# Side-chain swaps in a nanobody against a Bacillota nitroreductase

Target nitroreductase: MNEAAILQKRHAIRKYSKEVIDQDTIRKLRQMIEACNKESGLHIRMYLQEPKAFQSFFTHFGRFSNVENYIALIGKPGEKLEENCGYYGEKIVCQAIALGLDTCWVAGSFQRKHIPIHDDEQLCCVIAIGYGKESGKPHKSKPIEELCVAETKMPSWFLDGMRCVQIAPTAMNKQQFQFTLHQDHCVSVKALSGKYSKIDLGIVKYHFEAGAGQAAWKWKD

Starting nanobody (VHH): QVQLQESGGGLVQAGGSLRLSCAVSGSISSIRIMGWYRQAPGKQREFVASITIFGSTSYRDSVKGRFTISRDNAKNTVYLQMNSLKPEDTAVYYCNARLRRPGPSPDKYSYWGQGTQVTVSS

In silico complex, binder last:
């Protein structure tokens, strides 16, 4: 599966049909969610045919319609929680798109009270899923040179990684992160200021890996 | 607009095979998913199989291992190879296309063929 090519087809889709997702597709998503939870320690849950979280005035103000299926990004509070939610959430988005679903990251336009969590859990955000009823809009991005600092000439794998980063969903499309290509070809990235910058950090790490591959570089410690 | 033409239905004995075809024309680049559904008399239409533009396939549990969905991009055709057919597979089979954006008719995100009858005798 070519994750970068799949992610090129991702758009934030807020309007959905009421069509039910077939059981084989649901089973494949559950398997991915289970794998992500085992790897990360997160408590990611999928909700199907559950419209109450998206039936408020704020949902309408965010221009959502017919959202009845979503993935809740949940885990124990901790320093890495939001970043892990971003990383594994976008991994699940990639599979959802490959399975023919549309998605949208949702930070504030849903009703948290309708999503149960345990006393030791934190709900970071949700991802709407379903069959969309609107066209995706072209994504606008800063040029690569505004998203990174390079200490050496940029090899093709780094440029491919950054091209995939350019199409990542970030909160309000603000792109509040900075990549660094180090002399030894290690890569680092830091979150800049912003309410959702740690979630965005996880998302852009997944996108960079999808674009760059794994053979020629490492994340810097 | 997307137009779908099914063919390949017919009468076959239990244990036999059929290959359904769905020829696709029109605004093909908008298609995200091609699929097959079926409807027996007095029953609701049910999902059979689908294939995405990335080659991911999904199947109804009762046909898994017996049916294979595939596509030929050169011919813009989607196939359903149906092996080990059972009387319970008797139905009208419909081809379906799902689009990311509306086709030429802006109120449509999904298109259906006219259907082809499959009858499996004991």
């Amino acid at each position: 599966m070519n994750e970068a090519a799949i992610l090129q087809k991702r758009h934030a889709i807020r309007k959905y049909s009421k069509e039910v997702i077939d059981q084989d597709t649901i089973r494949k998503l559950r398997q991915m969610i289970e794998a992500c939870n085992k790897e990360s320690g997160l408590h990611i849950r999928m909700y199907l045919q559950e419209p109450k979280a998206f039936q408020s005035f704020f949902t309408h103000f965010g221009r959502f319609s017919n959202v009845e299926n979503y993935i809740a990004l949940i885990g124990k509070p901790g320093e890495k929680l939001e970043e892990n939610c971003g990383y594994y959430g976008e991994k699940i988005v990639c599979q959802a798109i490959a399975l023919g679903l549309d998605t949208c990251w949702v930070a504030g336009s849903f009703q948290r009270k309708h999503i149960p969590i345990h006393d030791d859990e934190q709900l970071c955000c949700v991802i709407a899923i379903g069959y969309g009823k609107e066209s995706g809009k072209p994504h606008k991005s800063k040029p690569i040179e505004e998203l990174c600092v390079a200490e050496t000439k940029m090899p093709s794998w780094f440029l491919d990684g950054m091209r995939c980063v350019q199409i990542a969903p970030t909160a309000m499309n603000k792109q509040q992160f900075q990549f660094t290509l180090h002399q030894d070809h290690c890569v680092s990235v830091k979150a800049l200021s912003g309410k959702y910058s740690k979630i965005d950090l996880g998302i852009v790490k997944y996108h960079f890996e999808a674009g760059a591959g794994q053979a020629a570089w490492k994340w810097k410690d | 607009q997307v137009q779908l033409q099914e063919s390949g239905g017919g009468l076959v004995q239990a244990g036999g095979s059929l290959r359904l075809s769905c020829a696709v024309s029109g605004s093909i680049s908008s298609i995200r998913i091609m699929g097959w559904y079926r409807q027996a008399p007095g029953k609701q239409r049910e999902f059979v199989a689908s294939i995405t533009i990335f080659g991911s396939t999904s199947y109804r549990d009762s046909v898994k291992g017996r049916f294979t969905i595939s596509r030929d991009n050169a011919k813009n055709t989607v196939y359903l190879q149906m092996n080990s057919l059972k009387p319970e597979d008797t139905a009208v089979y419909y081809c379906n296309a799902r689009l990311r954006r509306p086709g030429p008719s802006p109120d449509k995100y999904s298109y259906w063929g006219q259907g082809t009858q499959v009858t499996v005798s004991s």

Residues are numbered sequentially along each chain, without an antibody numbering scheme. The site on the target combined helical residues (Ile6 and Lys9, Asp24 to Lys28, Ala98 and Leu99), the strand residue Asp102, and loops carrying Glu19, Asp22, Gly100 and Tyr131 to Gly136. The nanobody's CDR2 lay against the helices, CDR1 sat by target Gly100, and CDR3 reached from Lys9 to the Tyr131 loop. Framework residues Asp61 and Lys64 formed salt bridges with target Arg27 and Asp24, respectively.

All structures, and all verdicts on whether binding improved, worsened or held, came from computation rather than measurement. Each variant was built on the working design, the top-ranked sequence at that point, and compared with it. Swaps always refer to the nanobody.

## CDR3 and its neighbours around Tyr131 and Gly100

Arg98→Lys ranked far higher and became the working design. At this CDR3 position, both side chains formed a salt bridge with target Glu19 and rested against target Tyr131. Lysine's compact charged tip may have fitted there more easily than arginine's broad guanidinium, but the unchanged contacts did not explain so large a gain.

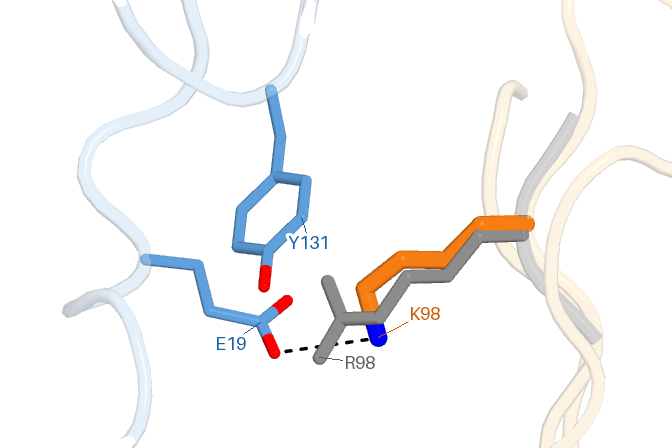
Arg98→Lys beside target Glu19 and Tyr131, with the old side chain in gray, the new one in orange and target residues in blue. These views use one predicted model apiece and draw its polar contacts as dashes; some don't hold up in repeat predictions, and the text doesn't count them.

Thr52→Ile + Tyr109→Leu was predicted to be severely damaging and was dropped. In CDR2, Thr52 had hydrogen-bonded to the backbone of target Ala98 and touched Leu99, while Tyr109 in CDR3 had lain against target Lys133 and Glu134. The variant could not be placed reliably on the target. Isoleucine lacks threonine's hydroxyl and leucine lacks tyrosine's flat ring, so either loss could have mattered.

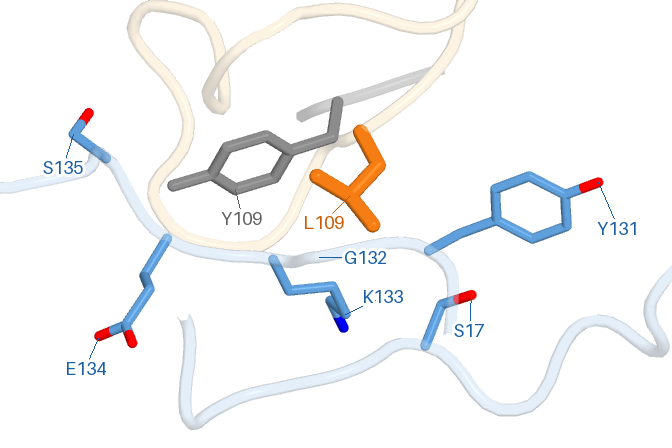
Tyr109→Leu, overlaid on the earlier design's pose, near target Tyr131, Lys133 and Glu134.

Arg32→Ala + Ile33→Met + Leu99→Pro + Arg100→Phe ranked lower and was not kept. In CDR1, Ala32 gave up the salt bridge to target Asp102, while Met33 preserved isoleucine's contacts with target Gly100 and Tyr131. In CDR3, position 99 had no consistent partner before or after. Phe100 settled against target Lys9, where arginine had only grazed Lys9, Glu134 and Ser135. Nanobody Ser56 and Arg101 also gained contacts with target Leu99 and Ser135, respectively. The lost salt bridge or proline's backbone restriction may have outweighed these additions, but no swap was isolated.

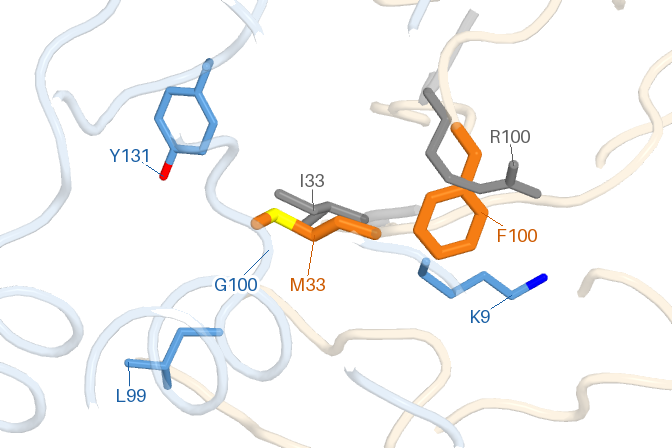
Ile33→Met and Arg100→Phe with target Lys9, Gly100 and Tyr131.

## CDR2 along the target helices

Tyr59→Ile was predicted to be tolerated, ranking about level, so the working design kept tyrosine. Both residues hydrogen-bonded to target Asp24 through their own backbone, which probably explains why the side chain mattered little. The variant also brought nanobody Asp61 near the similarly charged Asp24.

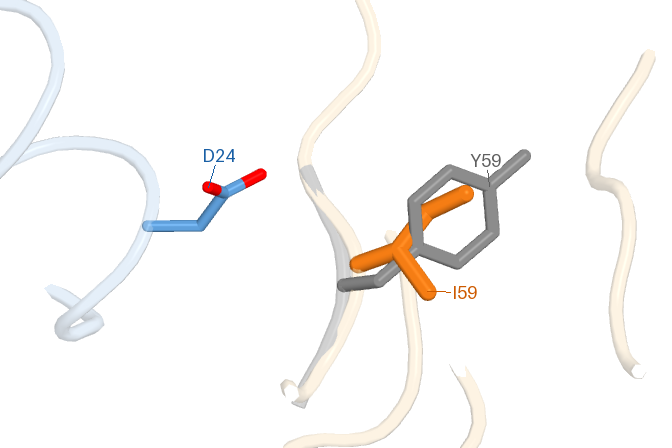
Tyr59→Ile next to target Asp24.

Phe54→Tyr + Ser58→Asp ranked far lower and was discarded. Phe54 had occupied a largely nonpolar patch formed by target Ile6, Lys9, Ile97 and Ala98. Ser58 had touched target Asp24 and hydrogen-bonded to Thr25. No dependable bound arrangement emerged for the variant. Placing a carboxylate beside Asp24 was a plausible cause, although the added hydroxyl at 54 could have contributed.

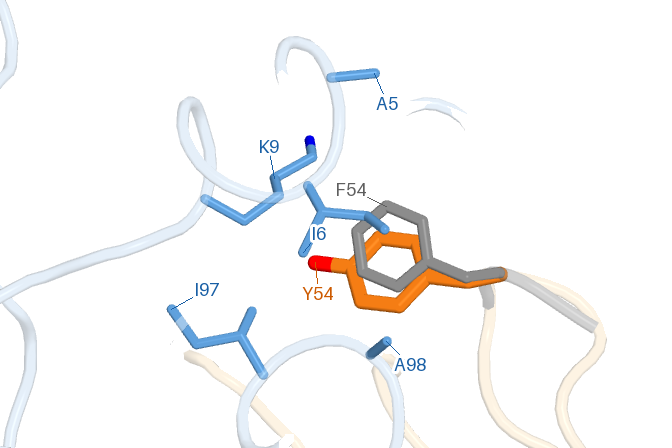
Phe54→Tyr, overlaid on the earlier design's pose, among target Ile6, Lys9, Ile97 and Ala98.

Phe54→Tyr + Thr57→Phe also ranked lower, though less drastically, and was set aside. Tyr54 reached the same patch as phenylalanine, Phe57 kept the backbone hydrogen bond to target Lys28, and nanobody Arg32 gained a contact with target Gly100. The contacts therefore offered no clear explanation. A hydroxyl in nonpolar surroundings or the extra bulk at 57 may have carried a cost.

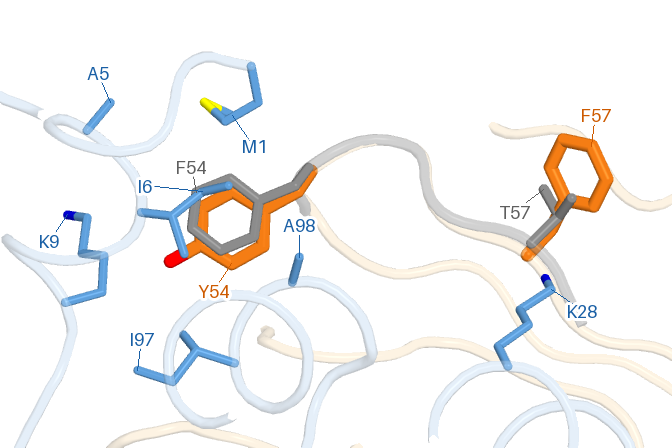
Phe54→Tyr and Thr57→Phe with target Ile6, Lys9, Lys28, Ile97 and Ala98.

## The surface around Lys9 and the adjoining helices

Arg32→Asn + Arg100→Phe was predicted to be advantageous and became the working design. Asn32 traded the salt bridge with target Asp102 for a hydrogen bond to the backbone of target Gly100. Phe100 replaced arginine's glancing contacts with packing against target Lys9, and nanobody Ser56 gained contact with target Leu99. An aromatic ring can cover lysine's hydrocarbon stem without repelling its charge, which may have helped. Phe100 had also appeared in the lower-ranked four-swap variant, so its companions evidently mattered, and the gain belonged to the pair.

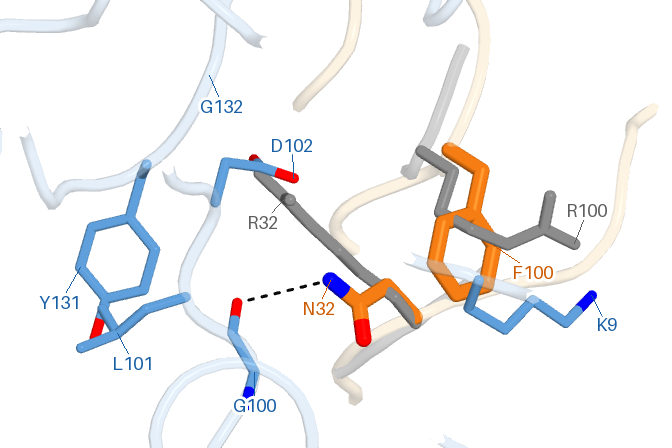
Arg32→Asn and Arg100→Phe near target Lys9, Gly100 and Asp102.

Ser58→Thr was predicted to be strongly damaging, and serine stayed. Threonine still touched target Asp24 and Thr25, but the hydrogen bond to Thr25 was gone. Its extra methyl, branching close to the backbone, probably kept the hydroxyl from pointing the right way.

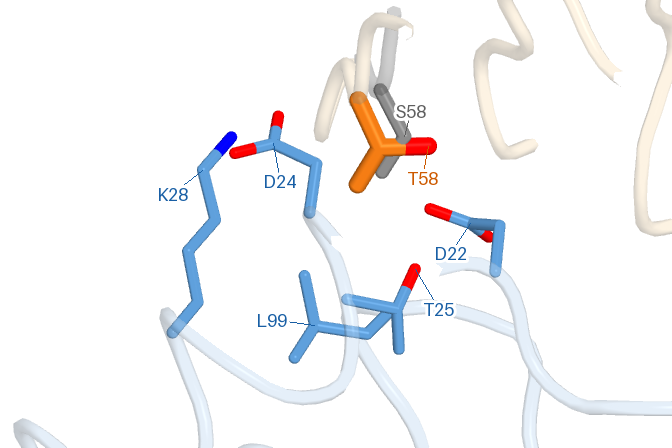
Ser58→Thr beside target Asp24, Thr25 and Lys28.

With Phe54→Leu, the design ranked far lower, and the swap was rejected. Phenylalanine had contacted target Ala5, Ile6 and Lys9, whereas leucine touched Met1, Ile6 and Lys9. Nearby, nanobody Ser56 lost its hydrogen bond to the backbone of target Ala98 and its contact with Leu99. This suggested that the ring helped seat the neighbouring stretch of CDR2, a job for which hydrophobicity alone was insufficient.

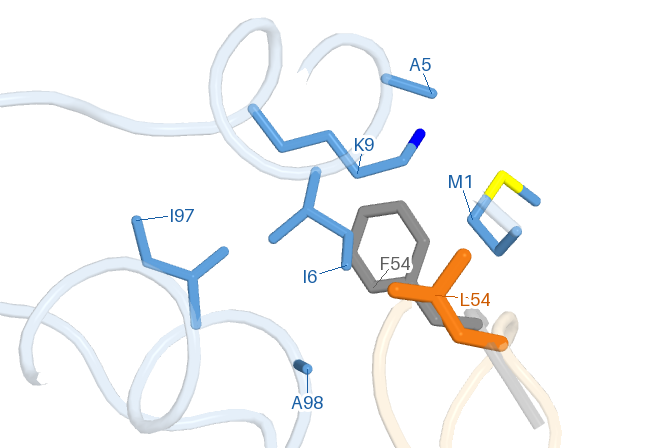
Phe54→Leu with target Met1, Ala5, Ile6 and Lys9.

Asn32→Phe + Phe54→Ile ranked much lower and was dropped, with no trustworthy model of the complex. Phenylalanine could not supply asparagine's side-chain hydrogen bond to target Gly100, and isoleucine removed the ring lying on target Ala5, Ile6 and Lys9. The outcome agreed with the leucine result at 54, but either swap could have been responsible.

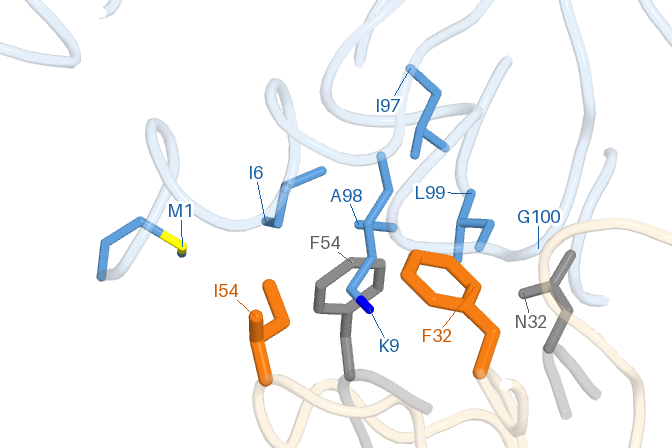
Asn32→Phe and Phe54→Ile near target Ile6, Lys9 and Gly100.

Asn32→Ile + Phe100→Leu was predicted to be highly damaging and was not retained. Here too, the nanobody's position on the target was uncertain. The pair removed both the amide that bonded to target Gly100 and the ring against target Lys9, and aliphatic side chains presumably could not replace one or both.

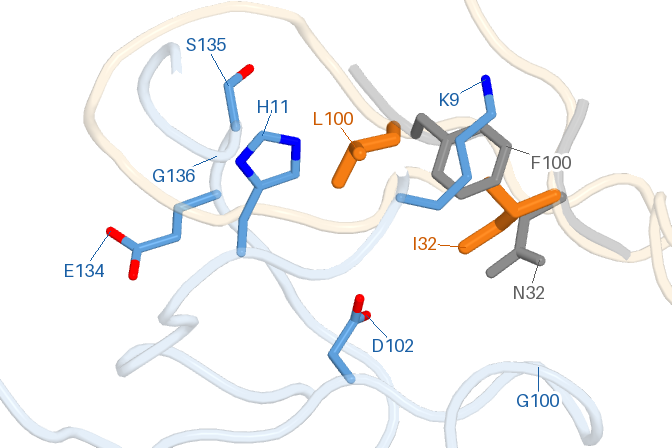
Asn32→Ile and Phe100→Leu, overlaid on the earlier design's pose, near target Lys9, Gly100 and Asp102.

Arg101→Phe ranked far below the working design, which kept arginine. This CDR3 residue had only brushed target Ser135, yet the variant had no reliable binding pose. That faint contact did not explain the loss. Arginine may have supported the loop's shape or complemented the charge of nearby target Asp102.

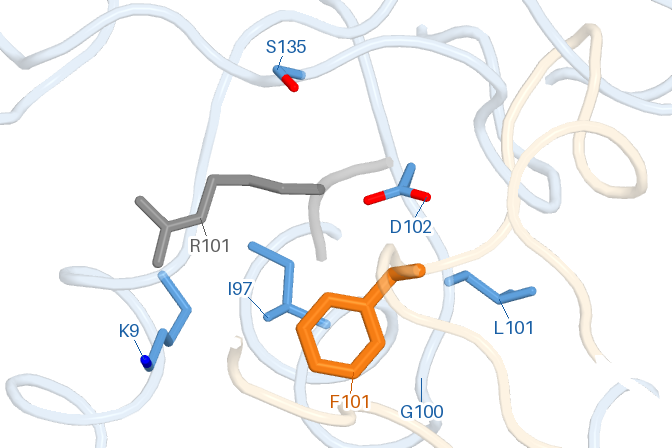
Arg101→Phe, overlaid on the earlier design's pose, near target Lys9, Asp102 and Ser135.

Phe100→Ala was predicted to do major damage and was discarded. Alanine no longer reached target Lys9, and nanobody Tyr109 lost a hydrogen bond to target Ser135. As a single swap, this showed that the design depended on the larger side chain, probably both to cover Lys9 and to hold CDR3 in place.

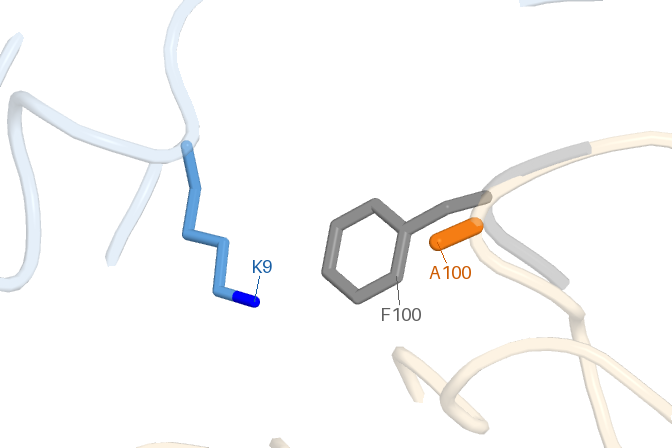
Phe100→Ala opposite target Lys9.

Asn32→Trp ranked lower, so asparagine remained. Tryptophan still hydrogen-bonded to the backbone of target Gly100 and added packing against Lys9, Ile97 and Gly100. Nanobody Phe54 gained contact with target Ile97, Pro106 a backbone hydrogen bond to Ser135, and Lys108 a salt bridge with Asp102. However, nanobody Tyr109 lost its hold on target Lys133, Glu134 and Ser135. The bulky indole seemed to have rearranged CDR3 at a cost that the new contacts did not repay.

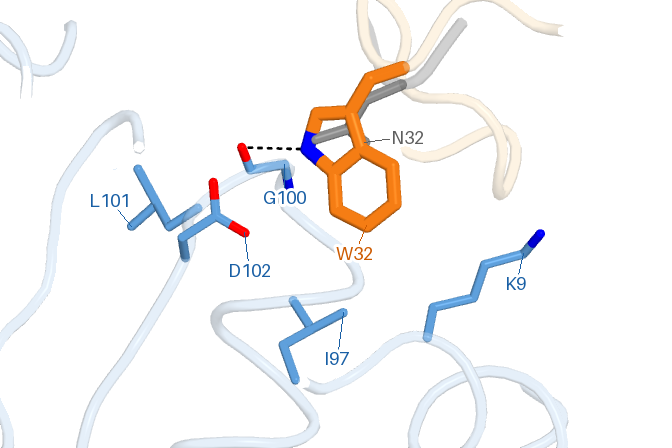
Asn32→Trp with target Lys9, Ile97, Gly100 and Asp102.

## CDR2 near Lys28 and CDR3 near Ser135

Ser56→Ile + Pro102→Gly ranked higher and was carried forward. Ser56 had hydrogen-bonded to the backbone of target Ala98 and touched Leu99; isoleucine gave up that bond for nonpolar contact with Met1, Ala98 and Leu99. In CDR3, proline's faint contact with target Ser135 became glycine's equally faint contact with His11 and Gly136. Nanobody Ser58 gained a hydrogen bond to target Lys28, and Arg101 formed one with target Gly136, backbone to backbone. Better hydrophobic coverage, a more flexible CDR3, or both could have produced the gain.

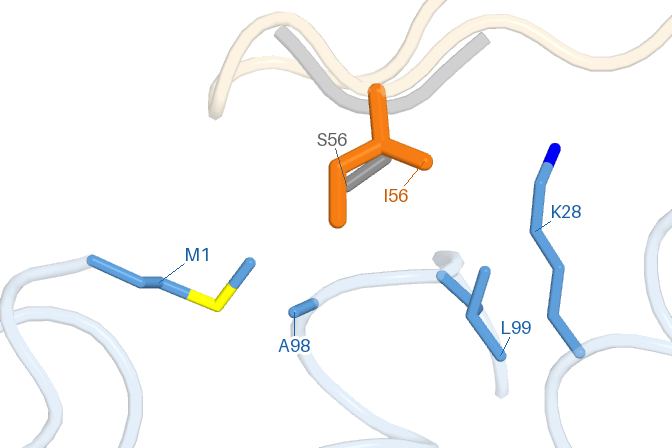
Ser56→Ile with target Met1, Lys28, Ala98 and Leu99.

Ser58→Asn + Ser105→Asp was predicted to be roughly neutral and left the working design unchanged. Asn58 preserved the contact with target Asp24 and the hydrogen bonds to Thr25 and Lys28, while fitting against Thr25 as well. In CDR3, Asp105 lost serine's backbone hydrogen bond to target Ser135. The two effects may have offset each other, but position 58 apparently had room for a somewhat larger neutral side chain that kept its hydrogen bonds.

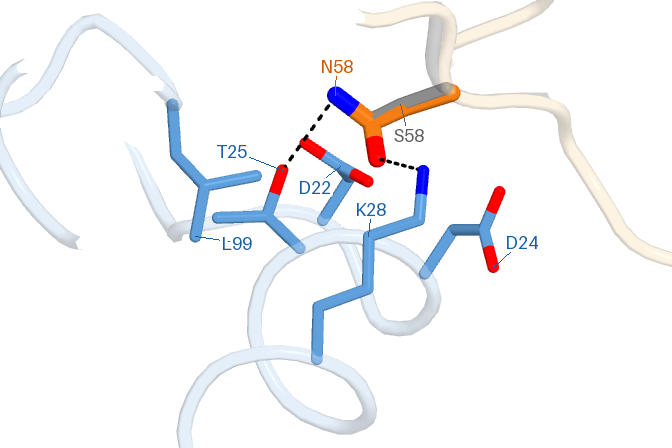
Ser58→Asn beside target Asp24, Thr25 and Lys28.

Met34→Val + Ile53→Ala + Thr57→Ile + Ser105→Val was predicted to be advantageous and became the working design. Position 34 in CDR1 had no lasting target contact either way, and Ala53 in CDR2 gave up only a light touch on target Lys9. Ile57 retained the backbone hydrogen bond to target Lys28. Val105 kept its backbone hydrogen bond to target Ser135 and added packing there. That packing or subtler changes in loop shape may have helped, but no swap could be credited individually.

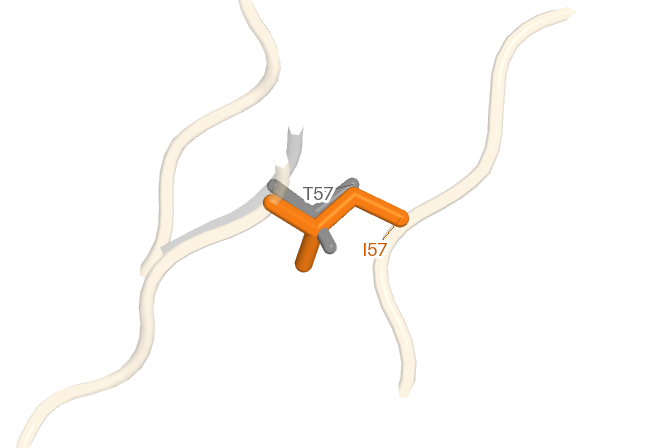
Thr57→Ile, with no target residue close enough to be drawn.

## The assembled interface

That last variant was the best overall. It ranked far higher than the starting nanobody, and its interface was predicted with confidence. It carried Arg32→Asn + Met34→Val + Ile53→Ala + Ser56→Ile + Thr57→Ile + Arg98→Lys + Arg100→Phe + Pro102→Gly + Ser105→Val.

Final sequence: QVQLQESGGGLVQAGGSLRLSCAVSGSISSINIVGWYRQAPGKQREFVASITAFGIISYRDSVKGRFTISRDNAKNTVYLQMNSLKPEDTAVYYCNAKLFRGGPVPDKYSYWGQGTQVTVSS

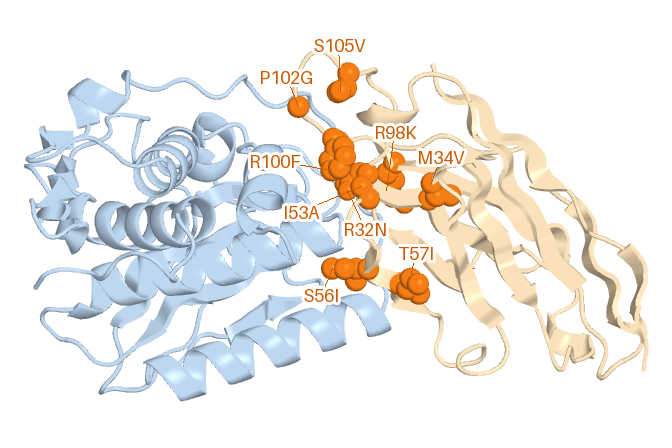
The final complex, with the target in pale blue, the nanobody in pale orange and side chains that differ from the start as orange spheres.

## What this target wants from a binder

The predictions favored phenylalanine at nanobody positions 54 and 100, both meeting target Lys9, with Phe54 also covering the nonpolar helix surface around Ile6. They favored lysine over arginine at 98, between target Glu19 and Tyr131, and arginine over phenylalanine at 101. In the final model, Arg101 lay against target Ile13 and Asp102 and hydrogen-bonded to the backbone of the Glu134–Gly136 stretch.

Modest polar side chains were preferred at 32, where asparagine bonded to the backbone of target Gly100, and at 58, where serine bonded to target Thr25 and Lys28 and asparagine appeared acceptable. Isoleucine at 56 against target Ala98 and Leu99, glycine at 102 and valine at 105 were supported only in combinations. Positions 57 and 59 gripped the target through their backbone, and both accommodated isoleucine. Thr52 and Tyr109 looked worth keeping, although they were only changed together, and the framework salt bridges to target Asp24 and Arg27 went untested.

The predictions argued against shrinking the rings at 54 or 100, branching the side chain at 58 and putting tryptophan at 32. Less directly, they disfavored tyrosine at 54, purely hydrophobic residues at 32 and an acidic residue at 58, beside target Asp24.